Substitutions in a nanobody against a DUF4296 protein

The target is a DUF4296 domain-containing protein from Flavobacteriaceae, possibly a single domain of it: MDNKLKMKNILLLLTLSFFIGCKAQKQSTSNNYQEIKDFKKYVLFQCLYKGIPVKDSLLRAEGSAAMYVQKGSYDIEYYEKAVDFINDYLIRSEDKYNSKTGANLTMIKCIDLYESEELNEFIKSLEK

The starting nanobody, numbered sequentially like the target, is: QVQLQESGGGLVQAGGSLRLSCAASGSTFGINSMGWYRQAPGKQRELVAVIAGSVTDYADSVKGRFTISRDNAKNTVYLQMDSLRPEDTAVYYCNALIVGDDIITYWGQGTQVTVSS

This is the structural model for those sequences.
Amino acid sequence: MDNKLKMKNILLLLTLSFFIGCKAQKQSTSNNYQEIKDFKKYVLFQCLYKGIPVKDSLLRAEGSAAMYVQKGSYDIEYYEKAVDFINDYLIRSEDKYNSKTGANLTMIKCIDLYESEELNEFIKSLEK
Amino acid sequence: QVQLQESGGGLVQAGGSLRLSCAASGSTFGINSMGWYRQAPGKQRELVAVIAGSVTDYADSVKGRFTISRDNAKNTVYLQMDSLRPEDTAVYYCNALIVGDDIITYWGQGTQVTVSS
Repeated sequence: MDNKLKMKNILLLLTLSFFIGCKAQKQSTSNNYQEIKDFKKYVLFQCLYKGIPVKDSLLRAEGSAAMYVQKGSYDIEYYEKAVDFINDYLIRSEDKYNSKTGANLTMIKCIDLYESEELNEFIKSLEK
Repeated sequence: QVQLQESGGGLVQAGGSLRLSCAASGSTFGINSMGWYRQAPGKQRELVAVIAGSVTDYADSVKGRFTISRDNAKNTVYLQMDSLRPEDTAVYYCNALIVGDDIITYWGQGTQVTVSS
């Protein structure tokens, strides 16, 4: 609509419409919610893949994480940053989910990440 | 390590049909998901359809008109495009993802679809 101008003018127009356009906010809010929901599903599936220590042929063929990358509207860089975030989480949480019986607790660990405020904060940091 | 080759694009009248093919070769064993994207001049690339295993999903603008399918034996993904409209005119790209420890993305070179009114 009103975005045919140079980069400087586009940025200025975006800030002005941010204060004025309630219609754009409705559409943007709906899209943002679905995008965040799908991104969290990607994080869950990627966490599950990375956290399981033995990658059998079924796990390597698992397509859920890839499908949610393709469905998402974030740039690929965001998903790559999520890989780093997930790696860091898995390392930081190792002691918390260490079972004395040797049970693998990857599903609980990754569900806790999926539901966490930490993930919400990470997503907010990407949108800056 | 994965090469994607699209084919089947061309010129077609509105209301017509085309079938795109995407043949994957090389180290295809690890591909987790494949999809079709399109990019019209001056617009951002957008998802058209995605397939992982037997599960499919579509952009709202093409639901009911386009069908994605896969021939597992040939490592080939198809996009059947029916009831074509001028606004479907774009370069169509095949895409494949490997999502293991990291994300690896492969793109084809694209095939032009032009829908005349």

All structures and binding effects are computed rather than measured, and they may be mistaken.

Trial 1. S33F + D101H is predicted to be very harmful, so the starting design remains the baseline. The binder's Ser33, in CDR1, rests against target Ala66 and hydrogen-bonds to Gln70, while its Asp101, in CDR3, makes a backbone hydrogen bond to target Lys50. Phenylalanine lacks serine's hydroxyl and may be too bulky, but no reliable pose emerges to show which substitution matters.

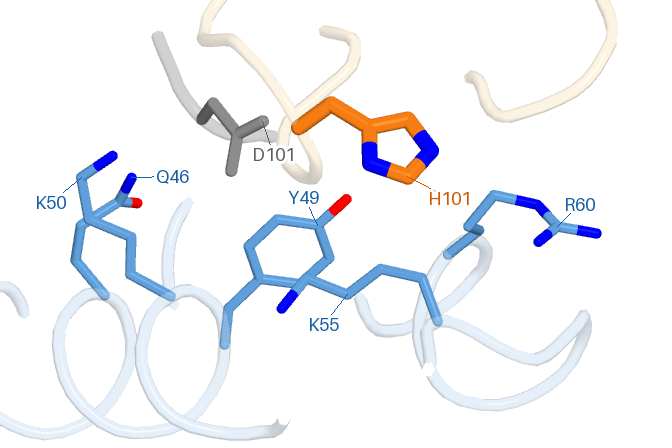
D101H, laid onto the baseline pose near target Tyr49, Lys50 and Arg60, with the old side chain gray, the new one orange and target residues blue. These views use one predicted model apiece and draw its polar contacts as dashes; the text follows the consensus of the predictions, so the two can differ.

Trial 2. With S33G + I98K + G100F, computed binding goes up, and this becomes the baseline. In CDR3, the binder's Gly100 offered only a backbone hydrogen bond to target Gln46. Phe100 lies against target Tyr49, Lys55, Leu59 and Arg60 and bonds through its backbone to Lys50, while binder Asp101 gains a salt bridge to Arg60. Gly33 gives up the bond to target Gln70, and position 98 makes no lasting contact before or after. The ring's added surface is the likeliest benefit, though it is not tested alone.

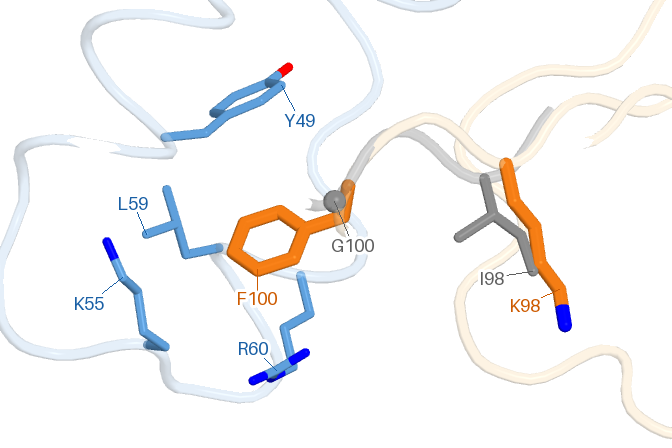
G100F and I98K, with target Tyr49, Lys55, Leu59 and Arg60.

Trial 3. Predicted affinity rises with V50L + T105I, and both are carried forward. In CDR2, the binder's Leu50 keeps valine's contacts with target Met67 and Gln70 and also reaches Lys71. In CDR3, Ile105 packs against target Ile76, which threonine only grazed. Either gain in nonpolar contact could outweigh the lost hydrogen bond from binder Asn95 to target Gln70.

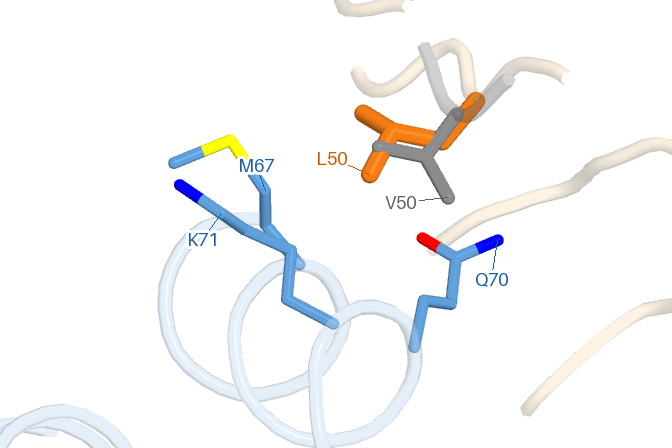
V50L, with target Met67, Gln70 and Lys71.

Trial 4. G35S + D101S + I103V is predicted to destabilize the complex severely. The binder's Ser101 loses aspartate's salt bridge to target Arg60 and its hydrogen bond to Tyr49. Binder Val103 still meets target Ile76, Tyr79 and Glu80, and position 35 in CDR1 still only brushes Gln70. Removing the charge is the most visible cause, although the other substitutions may contribute.

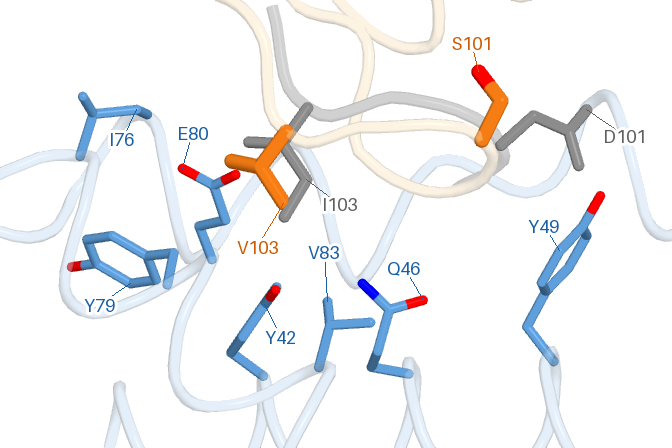
I103V and D101S, with target Tyr49, Ile76, Tyr79 and Glu80.

Trial 5. V99L alone sharply reduces predicted binding. The binder's Val99, in CDR3, sits on target Ala65 and Ala66 and makes a backbone hydrogen bond to Gln46. The variant has no dependable pose, but a plausible inference is that this close approach to the helix leaves no room for a longer side chain.

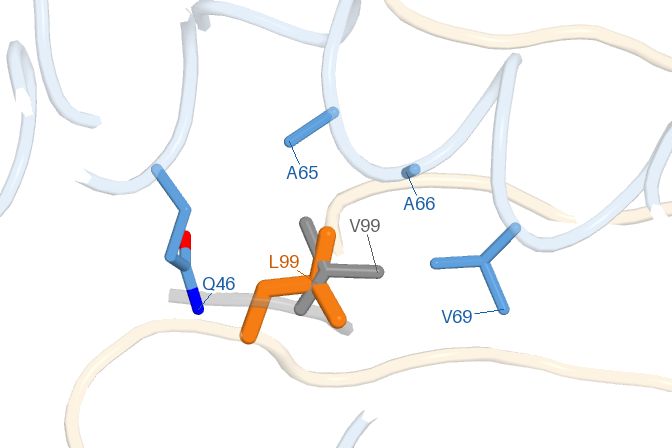
V99L, with target Gln46, Ala65, Ala66 and Val69.

Trial 6. Computed binding goes down steeply with N32L + L50Y + F100V. The binder's Asn32, in CDR1, hydrogen-bonds to the target backbone at Arg60 and Glu62, which a leucine side chain cannot do. Tyrosine adds bulk at binder position 50, and valine removes the ring that in this baseline touches target Gln46, Tyr49, Glu62 and Ala65. Without a credible pose, these effects cannot be separated.

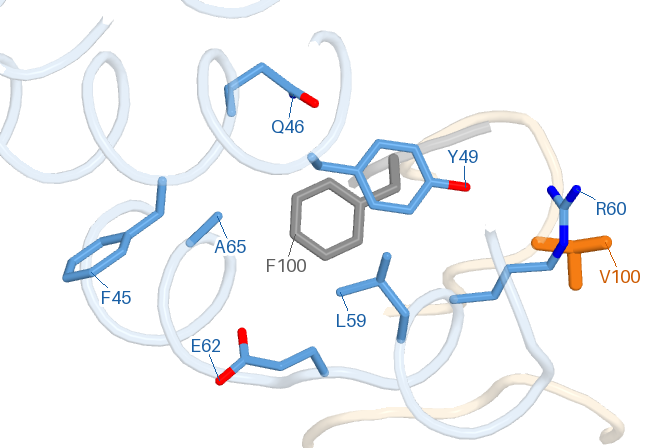
F100V, laid onto the baseline pose near target Gln46, Tyr49, Glu62 and Ala65.

Trial 7. L97Y is predicted to be highly harmful. The binder's Leu97, in CDR3, fits against target Ala66, Val69 and Gln70. Tyrosine loses Ala66, the pose shifts, and binder Phe100 leaves target Glu62 and Ala65. The rigid ring appears to fit this helical surface poorly, displacing the rest of the loop.

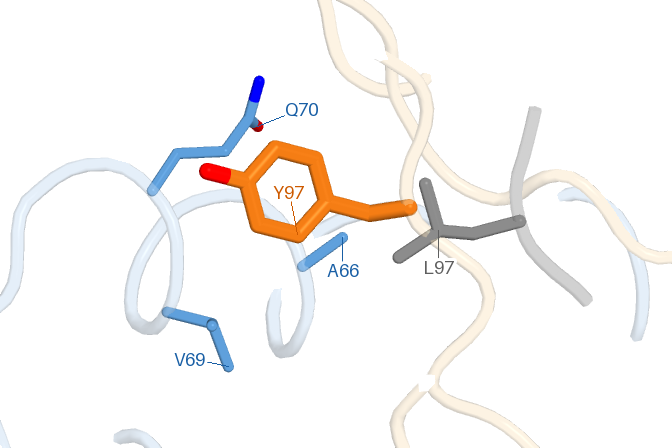
L97Y, with target Ala66, Val69 and Gln70.

Trial 8. Predicted affinity falls with F29S + L50V + F100G. In CDR1, the binder's Ser29 loses phenylalanine's contacts with target Ser57 and Arg60. Val50 no longer reaches target Lys71, and Gly100 has only a backbone bond to Gln46. All three side chains shrink, and a new salt bridge from binder Asp101 to target Lys50 apparently cannot make up for the lost packing.

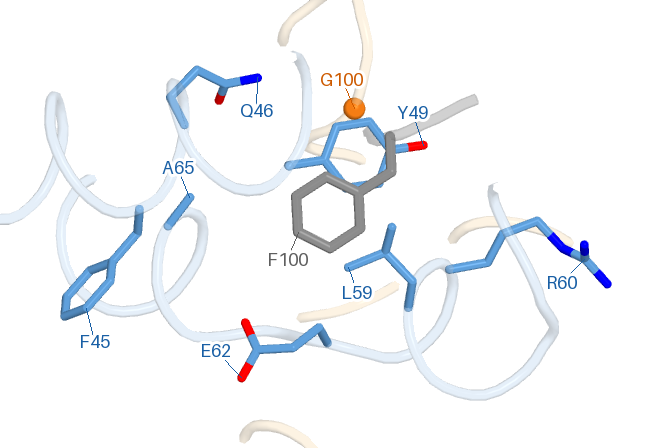
F100G, with target Gln46, Tyr49, Glu62 and Ala65.

Trial 9. N32L + D57W is predicted to destabilize the complex greatly, and no convincing pose is found. Leucine again removes the binder amide that bonds to the target backbone at Arg60 and Glu62. Tryptophan replaces the CDR2 aspartate that pairs with target Lys71. Both exchange a specific polar interaction for hydrophobic bulk, and either could be responsible.

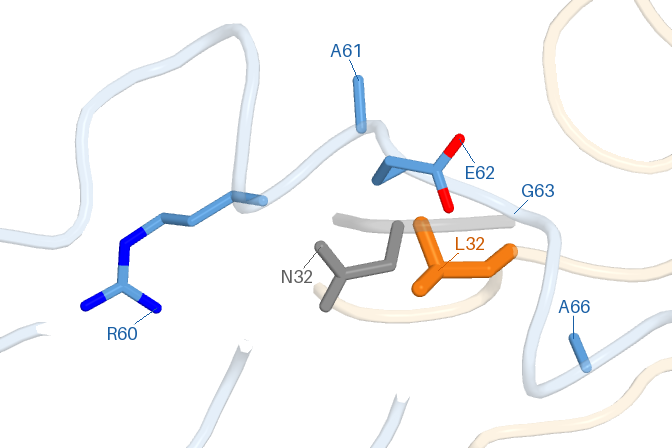
N32L, with target Arg60, Ala61 and Glu62.

Trial 10. With N32Q + D101Y, predicted binding is reduced. The binder's Gln32 retains the bonds to the target backbone and adds contact with Ala61. Tyr101 leans on target Arg60 but supplies neither the salt bridge nor the bond to Tyr49, and binder Phe100 moves away from target Gln46 and Glu62. As in trial 4, the result suggests that position 101 benefits from a carboxylate.

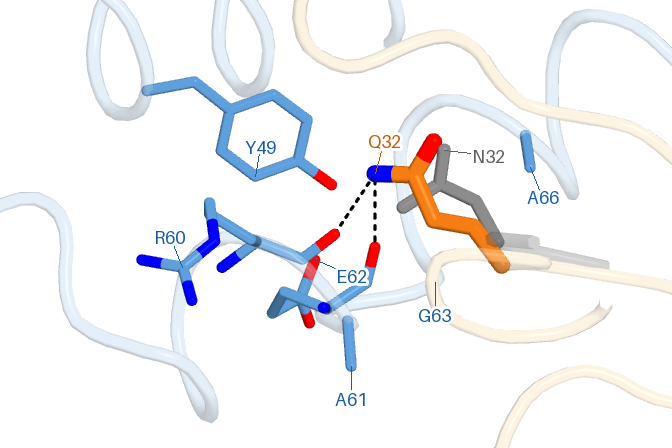
N32Q, with target Arg60, Ala61 and Glu62.

Trial 11. G30P lowers predicted affinity. The binder's Gly30, in CDR1, hardly reaches target Arg60, whereas proline packs against Arg60 and Ala61. Its neighbor Phe29, however, loses target Ser57 and Arg60. Proline restricts the backbone, so the new contact may come at the cost of the loop's preferred shape.

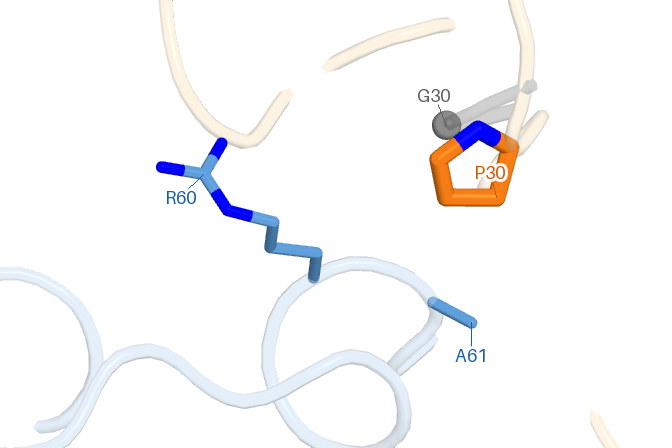
G30P, with target Arg60 and Ala61.

Trial 12. N32Q + I103L is predicted to be essentially harmless but brings no gain, so the baseline stays. The binder's Leu103 covers the same target residues as isoleucine: Ile76, Tyr79 and Glu80. Gln32 keeps the backbone bond to target Arg60, though not to Glu62. Similar chemistry seems sufficient at both sites. Binder Phe29 again loses its contacts, so that loss alone probably does not explain trial 11.

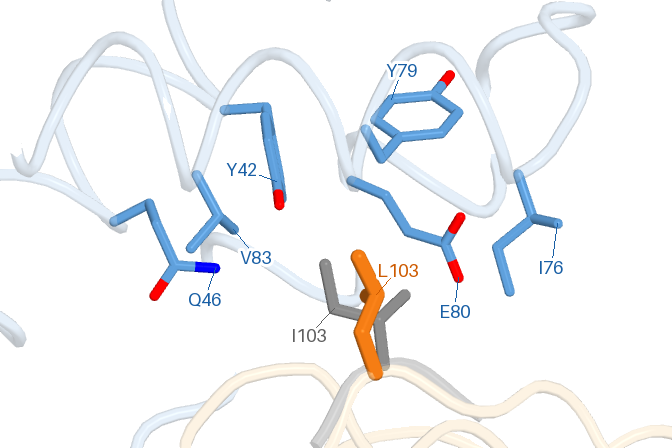
I103L, with target Ile76, Tyr79 and Glu80.

Trial 13. I31T + L97T brings a large drop in computed binding. The binder's Ile31, in CDR1, only skims target Ala61, and Thr31 has no lasting contact. Thr97 meets the same target residues as leucine, Ala66, Val69 and Gln70, while binder Phe100 loses Gln46 and Glu62. The contacts do not fully explain the drop, though a smaller, more polar residue may fill the leucine site poorly.

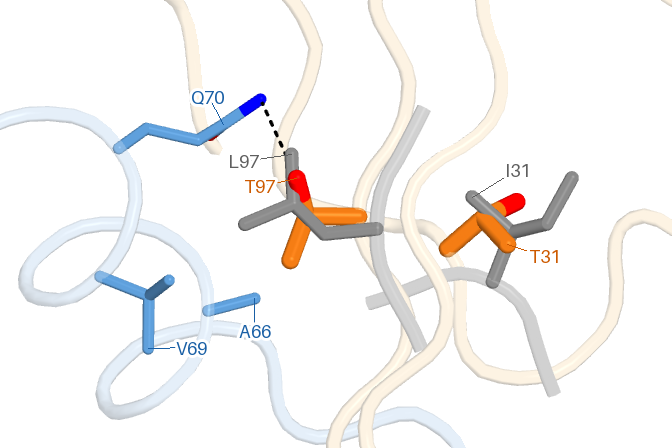
L97T and I31T, with target Ala66, Val69 and Gln70.

Trial 14. G33S + L50V + F100G is predicted to be harmful. The binder's Ser33 regains contact with target Ala66 and the hydrogen bond to Gln70. Val50, however, gives up target Lys71, and Gly100 forfeits the aromatic packing around Tyr49. These two reversions also appear in trial 8, which suggests that at least one of the larger side chains matters.

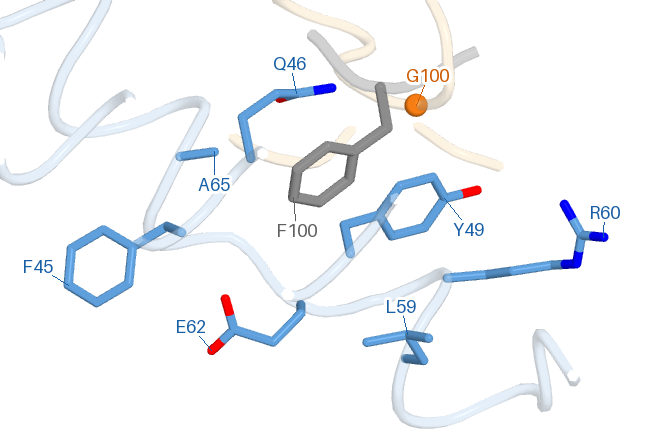
F100G, with target Gln46, Tyr49, Glu62 and Ala65.

Trial 15. Computed binding goes down with N32Q + F100R. The binder's Arg100 keeps target Tyr49 and the backbone bond to Lys50, and adds hydrogen bonds to the backbone of Leu59 and Glu62. It loses the ring's packing on Gln46, Glu62 and Ala65, while binder Gln32 now makes only glancing contact. Since N32Q is tolerated in trial 12, arginine is the likelier cause, perhaps partly by disturbing Gln32.

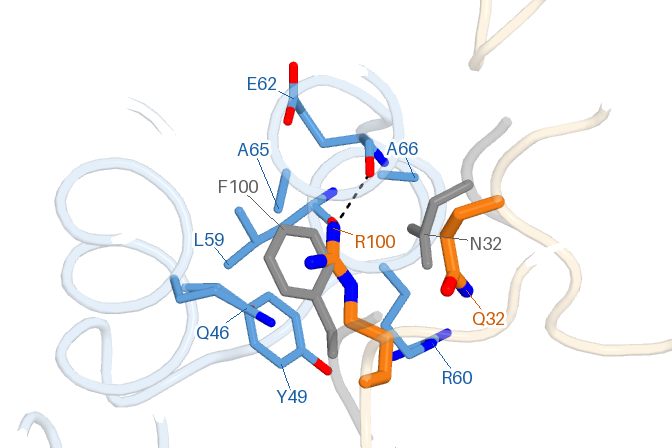
F100R and N32Q, with target Tyr49, Leu59, Arg60 and Glu62.

Trial 16. With G33S alone, predicted binding is improved, and the substitution is kept. The binder's Gly33 scarcely touches the target, whereas serine hydrogen-bonds to Gln70. Binder Asn95 also regains its bond to Gln70, as the backbone bond from binder Met34 is lost. A small hydroxyl evidently suits this site, which implies that trial 2 gains despite S33G and trial 14 loses despite G33S.

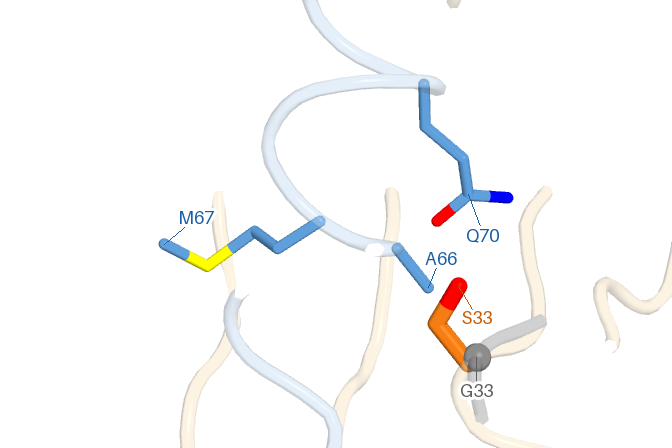
G33S, with target Ala66, Met67 and Gln70.

The best design carries V50L + I98K + G100F + T105I, has a confidently modelled interface and is predicted to bind far better than the start: QVQLQESGGGLVQAGGSLRLSCAASGSTFGINSMGWYRQAPGKQRELVALIAGSVTDYADSVKGRFTISRDNAKNTVYLQMDSLRPEDTAVYYCNALKVFDDIIIYWGQGTQVTVSS

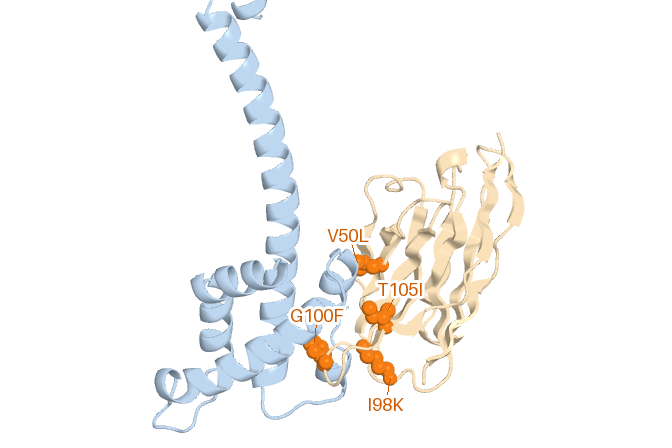
The whole final complex, with the target pale blue, the binder pale orange and side chains that differ from the start as orange spheres.

The predictions favor a closely fitted CDR3. Binder Val99 and Leu97 lie along the target helix from Ala65 to Gln70, Phe100 supplies a ring beside target Tyr49, and Asp101 offers a carboxylate to Arg60. Isoleucine or leucine at binder position 103, together with Ile105, covers the patch around target Ile76.

Elsewhere they favor an amide at binder position 32 for the target backbone at Arg60 and Glu62, and Ser33 and Asn95 as hydrogen-bond partners for target Gln70. Binder Leu50 packs between target Met67 and Lys71, and Asp57 pairs with that lysine. Lys98 has no evident role at the interface.

The clearest things to avoid, each tested alone, are leucine at binder position 99, tyrosine at 97 and proline at 30. With less certainty, the predictions also disfavor losing the ring at 100, the acids at 57 and 101 or the amide at 32, and placing an aromatic side chain at 33 or 50.